The target was a bacterial ASCH domain-containing protein, and the starting design was a helical minibinder of 63 residues.

Target sequence: MPVPEHIAPFWREFIATRTEDPTPRFLEAFFFDDNEPSANELAQLVLAGRKRATAGLLWSFQKAGALVPEPGNLSVVTNFARQPQCVIETTRVDIGPFEEVTAEFASVEGEGDGSLEYWRRAHTAYFGRECQRIGRTPDPRMPVVCERFEVIFRPAPGSDA

Starting design: MDEFLQLTNSEFAERIKTMSRRELRELLRILRERMEMFPPNSRLYDRLKKRYVAVLAVMRERQ

Folding the sequences together gives this model.
């Protein structure tokens, strides 16, 4: 399947930096969260090298019939307006209960002050909205897809990793 | 709770080439129904939309 047209020029710039065509590893283009202020802020944190992970609700992937990312997949992070910002490579995926997400993972995800307490508040809100959309009830054992990634391409001067 | 395709994008693209027109129409219906559960342009909406568009392309090629 071809890369989406809205990122195709950006993807071609990325291909030009590689010795082999990375397109077979392309998974998706996406923005974080579900609203403009959050999606734009989180994309900036990735570019700054602060955000190196993201968390999703496995129930949402299941409802969509979508495979979770796997190590080696390449994705394009966009802002809310769907403008491409960078290419990320998935390096690790762990699935486990919401209540068992660690302070270490929260720190790698790098949202807010990087604390587990901030992480829990933010993701309780986000996953609560997701549960409403898919007809589920939030639960401390709800399965969270914890994706770790690295930025491997950005067109503007970037941030440290 | 309903699981419908646990395929990579490449596997999906190959699989739909072998499906009947009736099967493809049913798949379009399922994909649209699932898309409507997610915010427009969100991560999972776009995953579903990409597949929806791919199925449409296969059906048009069979004209």
């Amino acid at each position: 399947m071809p890369v989406p047209e809205h990122i195709a020029p950006f993807w071609r710039e990325f291909i030009a930096t590689r010795t082999e065509d990375p397109t077979p590893r392309f998974l998706e283009a996406f923005f974080f969260d579900d609203n403009e202020p959050s999606a734009n802020e989180l994309a900036q944190l990735v570019l700054a090298g602060r955000k190196r992970a993201t968390a999703g609700l496995l129930w949402s992937f299941q409802k969509a019939g979508a495979l979770v990312p796997e190590p080696g997949n390449l994705s394009v992070v966009t802002n809310f307006a769907r403008q491409p910002q960078c290419v990320i490579e998935t390096t690790r995926v762990d699935i486990g209960p919401f209540e068992e997400v660690t302070a270490e993972f929260a720190s790698v995800e790098g949202e807010g002050d990087g604390s587990l307490e901030y992480w829990r508040r933010a993701h309780t809100a986000y996953f609560g909205r997701e549960c409403q959309r898919i007809g589920r009830t939030p639960d401390p054992r709800m399965p969270v897809v914890c994706e770790r990634f690295e930025v491997i391409f950005r067109p503007a001067p970037g941030s440290d990793a | 709770m309903d699981e419908f395709l646990q395929l990579t994008n490449s596997e999906f693209a190959e699989r739909i080439k072998t499906m009947s027109r009736r099967e493809l129409r049913e798949l379009l219906r399922i994909l649209r129904e699932r898309m409507e559960m997610f915010p427009p342009n969100s991560r999972l909406y776009d995953r579903l939309k990409k597949r929806y568009v791919a199925v449409l392309a296969v059906m048009r090629e069979r004209q």

All structures and effects on binding described here were computed, not measured.

The binder met the target mainly through its third and fourth helices and the loop between them. Binder R34, M37, F38, L44 and L48 gathered around the target helix bearing S60, F61, K63 and A64. Beside this cluster, binder R43 and R47 formed salt bridges with target E28, R43 also paired with target E147, and binder D46 paired with target R82. Binder N9 and K50 lay against the target's N-terminal M1.

Each trial made one mutation in the parent, the best design up to that point, and was judged against it.

## Trial 1: R47Y

Binder R47, in the fourth helix, paired with target E28, lay against A66 and hydrogen-bonded to the L67 backbone. R47Y was predicted to be tolerated, and the parent was kept. Tyrosine lost the salt bridge but contacted target G65 and A66 and hydrogen-bonded to the G65 backbone, which probably compensated.

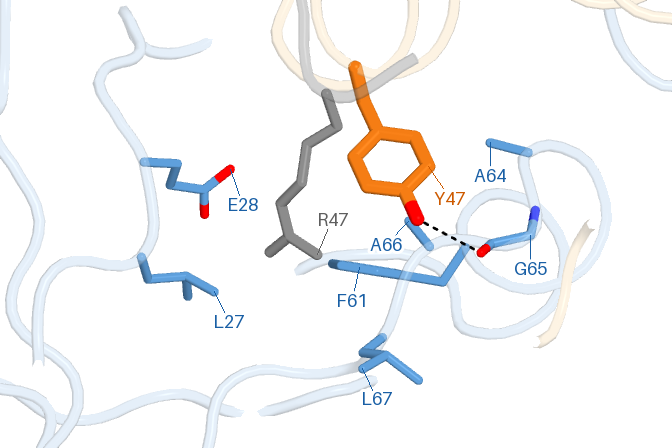
R47Y near target E28, G65, A66 and L67, with the old side chain gray, the new one orange and target residues blue. The close-ups each come from a single predicted structure, whose polar contacts are dashed; the text follows the consensus of the predictions, so the two can differ.

## Trial 2: R34Y

In the binder's third helix, R34 rested against target K63 and hydrogen-bonded to its backbone. With R34Y, predicted affinity decreased sharply, and the binder could no longer be placed reliably. A rigid aromatic ring may have been unable to follow the flexible arginine's path to that backbone.

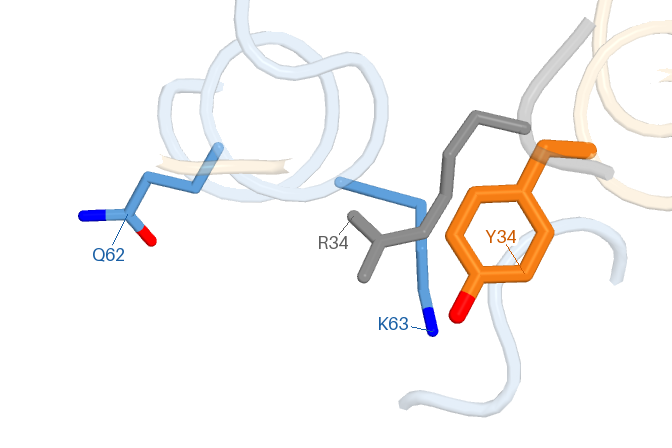
R34Y beside target Q62 and K63.

## Trial 3: R47S

R47S put a small polar residue in place of the arginine that linked target E28, A66 and L67. Computed binding went down steeply, leaving no dependable model of the complex. Serine was presumably too short either to keep arginine's contacts or to make substitutes as tyrosine had.

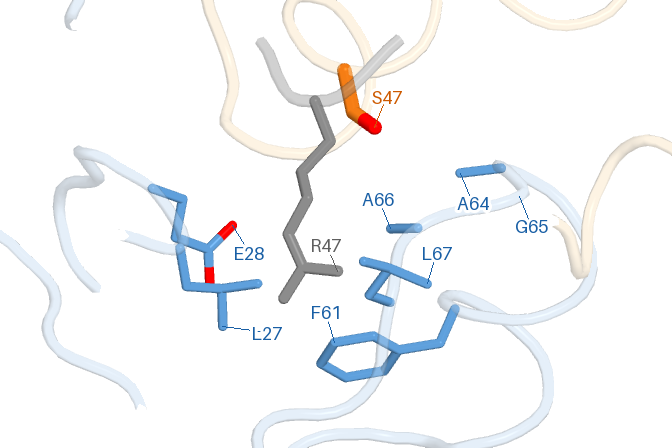
R47S with target E28, A66 and L67.

## Trial 4: F4L

Binder F4, in the first helix, had no consistent contact with the target. F4L left predicted affinity essentially unchanged and was not retained. Leucine made no lasting contact either, suggesting that this side chain contributed little to the interface.

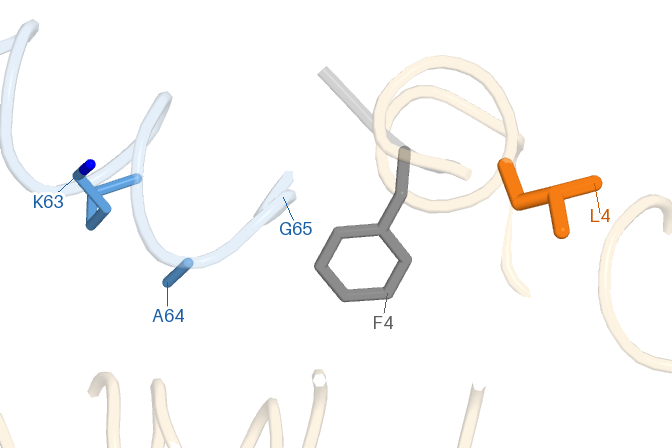
F4L shown with target K63, A64 and G65.

## Trial 5: S42D

S42, in the loop before the binder's fourth helix, only grazed target F31. S42D was predicted to be severely damaging, and the binder's position became uncertain. So faint a contact did not explain the loss, although a carboxylate may have been unwelcome beside the aromatic ring or may have disturbed the loop.

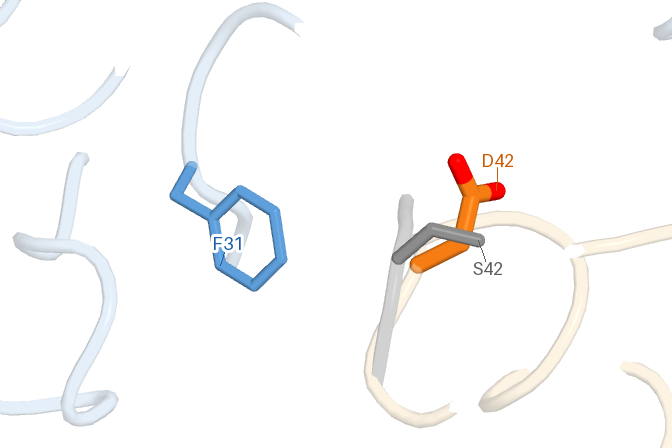
S42D next to target F31.

## Trial 6: R47A

R47A cut the arginine spanning target E28, A66 and L67 back to a methyl group. The design was predicted to bind more weakly. Alanine scarcely reached E28; elsewhere, binder L5 met target G65, and binder K49 came close to the like-charged target R82. Lost reach probably accounted for the decline, though the contacts did not show why alanine suffered less than serine.

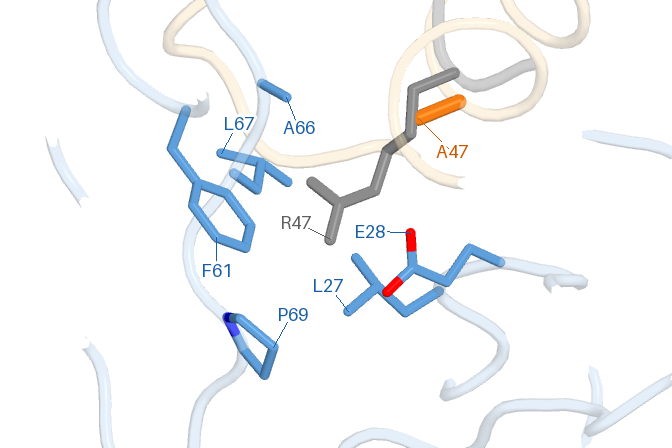
R47A with target E28, A66 and L67.

## Trial 7: R51Q

Binder R51, further along the fourth helix, made only marginal contact with target G65. R51Q caused a large decrease in predicted affinity, with no trustworthy arrangement of the two chains. The contacts offered no explanation; arginine's charge or length may have supported the binder's own structure.

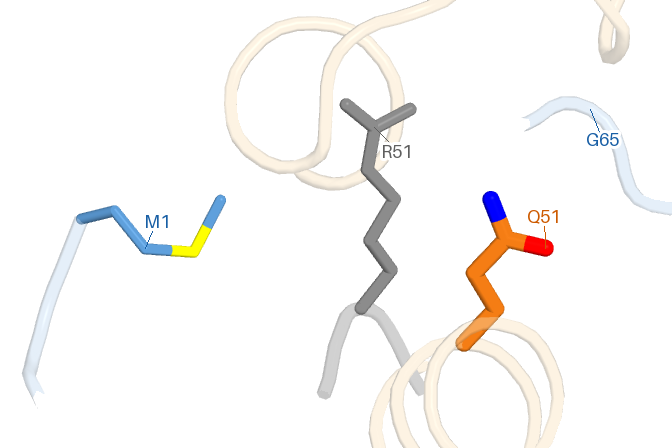
R51Q with target M1 and G65.

## Trial 8: L48F

L48, in the binder's fourth helix, sat against target A64. The mutation L48F was predicted to be very harmful, and no reliable complex emerged. Phenylalanine preserved the hydrophobic character, so the likelier problem was fitting a larger, flat ring where the helices approached closely.

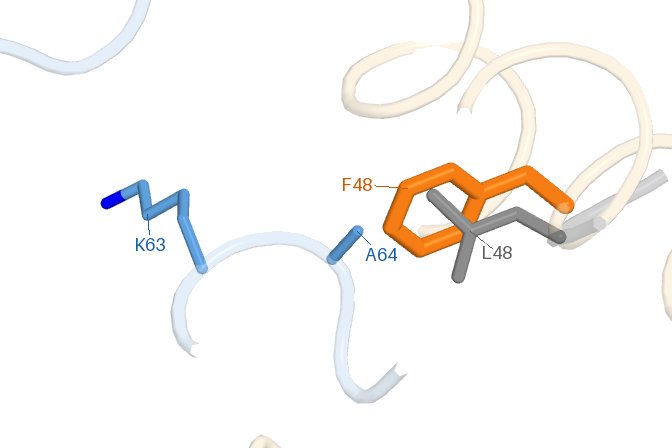
L48F beside target K63 and A64.

## Trial 9: R43I

Binder R43, early in the fourth helix, lay against target E28 and F30 and formed salt bridges with E28 and E147. On mutation to isoleucine, computed binding fell a long way and the docking became uncertain. A short, branched hydrocarbon could not pair with the glutamates and probably left them without a compensating charge.

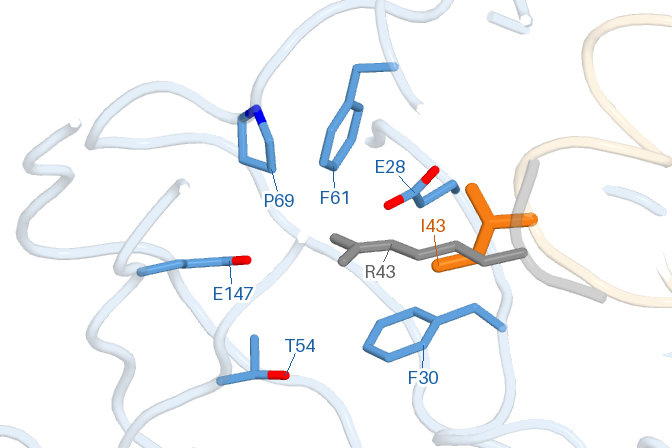
R43I among target E28, F30 and E147.

## Trial 10: P39W

P39, in the loop after the binder's third helix, leaned on target R133. The P39W variant was predicted to bind far more weakly and had no well-defined position on the target. The bulky indole may have crowded this edge of the site or distorted the loop.

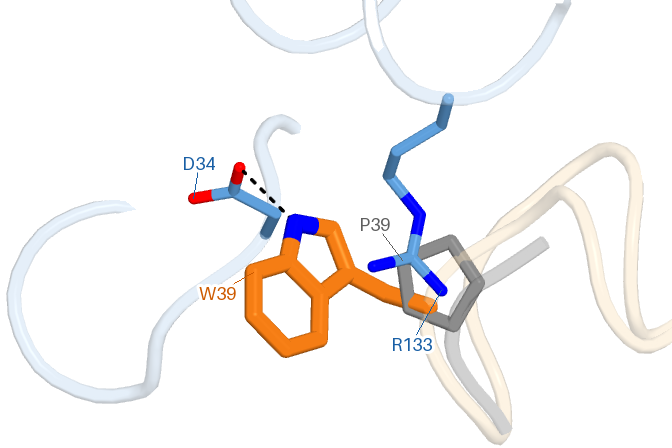
P39W near target D34 and R133.

## Trial 11: L44V

From the fourth helix, binder L44 contacted target S60, F61 and A64. Predicted affinity decreased greatly with L44V, and the complex could not be modelled with confidence. Valine is shorter and less favorable in helices, so it may have left this hydrophobic patch underfilled or loosened the helix.

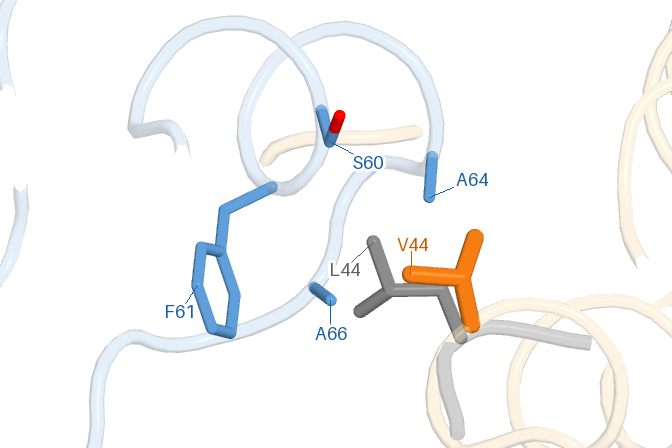
L44V facing target S60, F61 and A64.

## Trial 12: R47E

R47E reversed the charge of the binder residue that paired with target E28 and contacted A66 and L67. It was predicted to be highly damaging, yielding no credible binding geometry. Glutamate probably repelled E28, while lacking the bulk that had apparently allowed tyrosine to manage without a salt bridge.

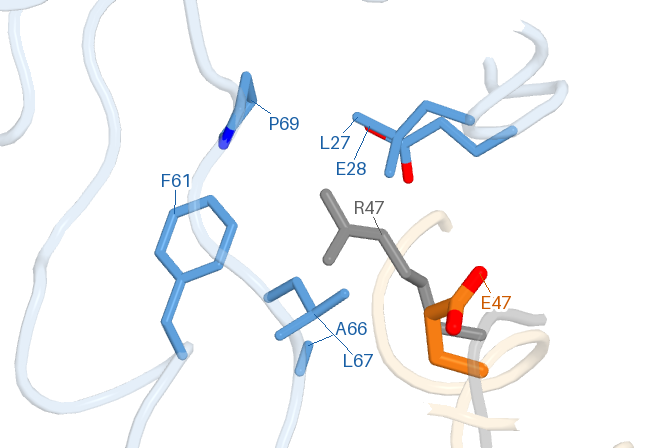
R47E with target E28, A66 and L67.

## Trial 13: L48Q

L48Q introduced a polar amide where binder L48 had rested on target A64. Computed binding dropped heavily, and the binder's placement was unresolved. Burying an amide against a methyl group was probably costly. Together with L48F, this suggested a need for both nonpolar character and a leucine-like shape.

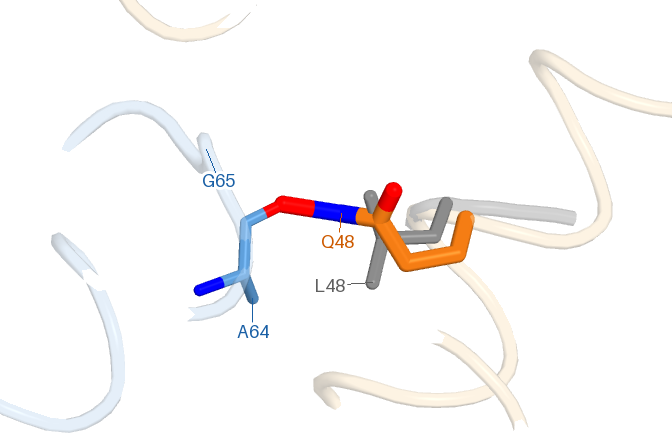
L48Q beside target A64 and G65.

## Trial 14: P39A

P39A removed the ring of the binder's loop proline, which had touched target R133. The mutation was predicted to be harmless but brought no clear gain, so the parent stood. Alanine contacted target D34 instead, while binder M37 reached target I134 and binder F38 reached target S60. Given the tryptophan result, small size seemed to matter more than proline's rigidity.

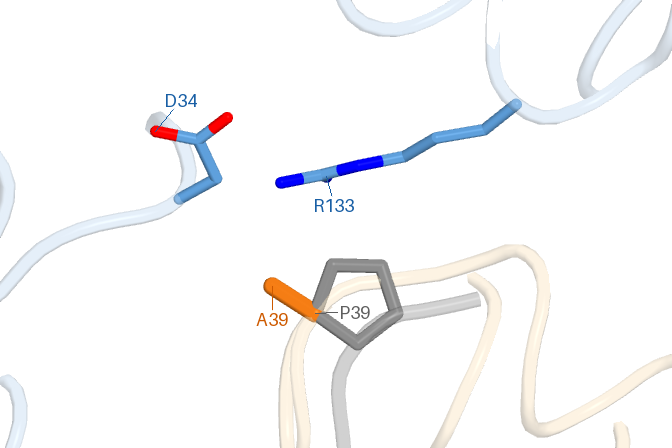
P39A near target D34 and R133.

## Trial 15: R34K

R34K exchanged one basic residue for another where binder R34 lay along target K63 and hydrogen-bonded to its backbone. Predicted affinity increased, and this design became the parent. Lysine kept the hydrogen bond and settled against target A64; binder L5 also gained contact with target G65, and binder N41 with target F31. A slim, flexible donor may have fitted here more easily than either guanidinium or a tyrosine ring.

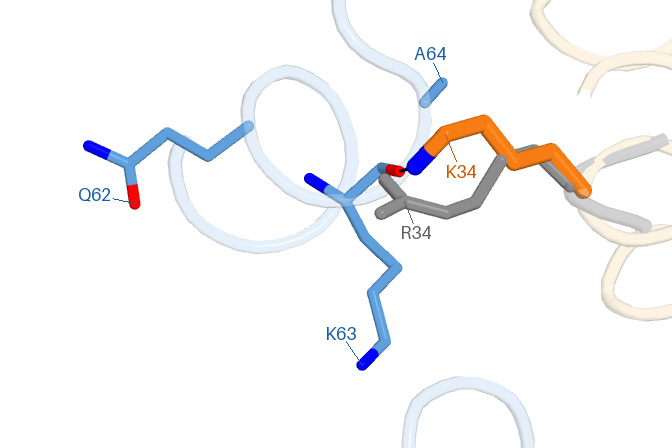
R34K beside target Q62, K63 and A64.

## Trial 16: M37Y

Binder M37, late in the third helix, rested on target K63. M37Y was predicted to be advantageous and was carried forward with R34K. Tyrosine contacted both K63 and I134 of the target, while binder F38 gained contact with target S60, and binder A54 with target M1. The broad ring plausibly covered more of the hydrocarbon surface offered by the lysine and isoleucine.

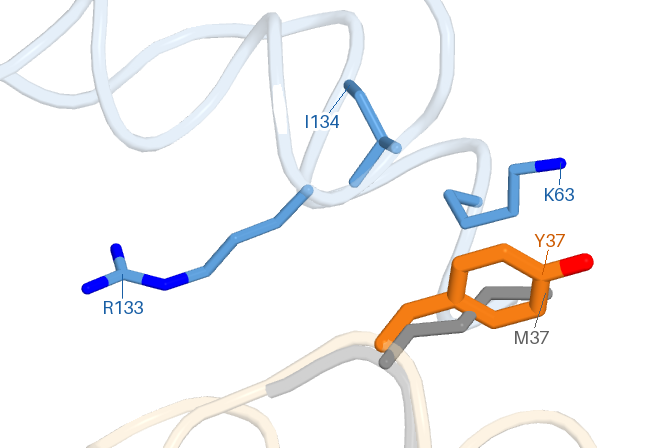
M37Y with target K63, R133 and I134.

## Trial 17: K50L

In the parent, K50 of the binder's fourth helix lay against target M1 and hydrogen-bonded to the P2 backbone. With K50L the design was predicted to bind more tightly, and it became the new parent. Leucine gave up the hydrogen bond but contacted target M1 and P4. Binder N9 gained a hydrogen bond to the target F26 backbone, while the F38–S60 and N41–F31 binder–target contacts were lost. The target's methionine- and proline-rich N-terminus probably suited a nonpolar partner better than a charged one.

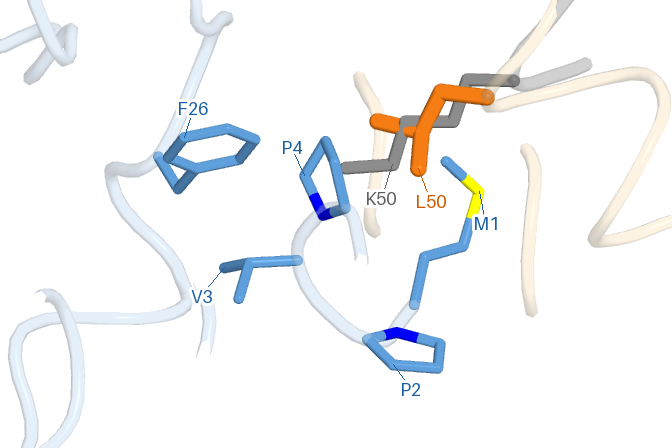
K50L against target M1, P2 and P4.

## Trial 18: L7V

L7, in the loop after the binder's first helix, just brushed target L67. Computed binding held about level with L7V, and the parent was kept. Valine's contact with L67 was equally faint, so there was probably little to gain or lose.

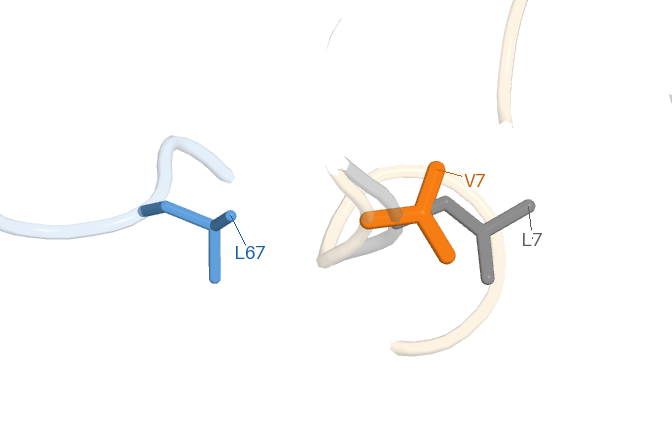
L7V near target L67.

## The final design and the target's preferences

The best design combined R34K, M37Y and K50L. It was predicted to bind far more tightly than the starting design, with a confidently modelled interface.

Final design: MDEFLQLTNSEFAERIKTMSRRELRELLRILREKMEYFPPNSRLYDRLKLRYVAVLAVMRERQ

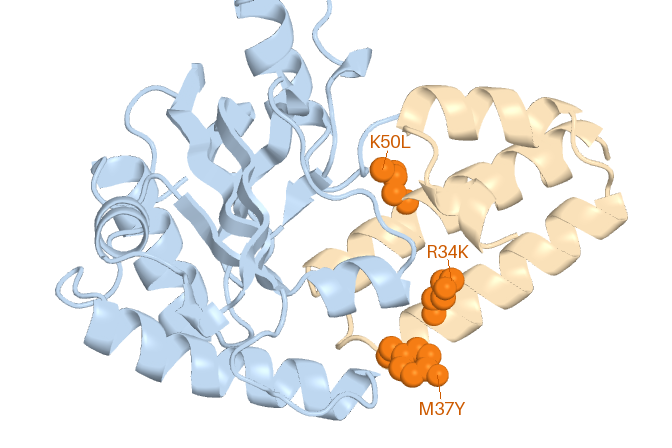
The final complex, with the target pale blue, the binder pale orange and side chains that differ from the start as orange spheres.

The predictions favored a closely fitted hydrophobic center, with binder L44 and L48 against the target helix around A64 and binder F38, which was not mutated, alongside. Shortening L44, or making L48 aromatic or polar, was strongly disfavored. Next to this center, they favored arginine at binder position 43 for target E28 and E147, and a large side chain at 47, either arginine or tyrosine, able to reach the backbone of the target's G65–L67 loop. Small or acidic residues at 47 were predicted to be harmful.

Around the rim, computed binding was best with lysine at binder position 34 for the target K63 backbone, tyrosine at 37 against K63, and leucine at 50 on target M1 and P4. The predictions argued against tyrosine at 34 and tryptophan at 39, where proline or alanine sufficed. Binder positions 4 and 7 accepted conservative changes, but sparse contact did not guarantee freedom: the predictions also favored keeping S42 and R51 over aspartate and glutamine, respectively.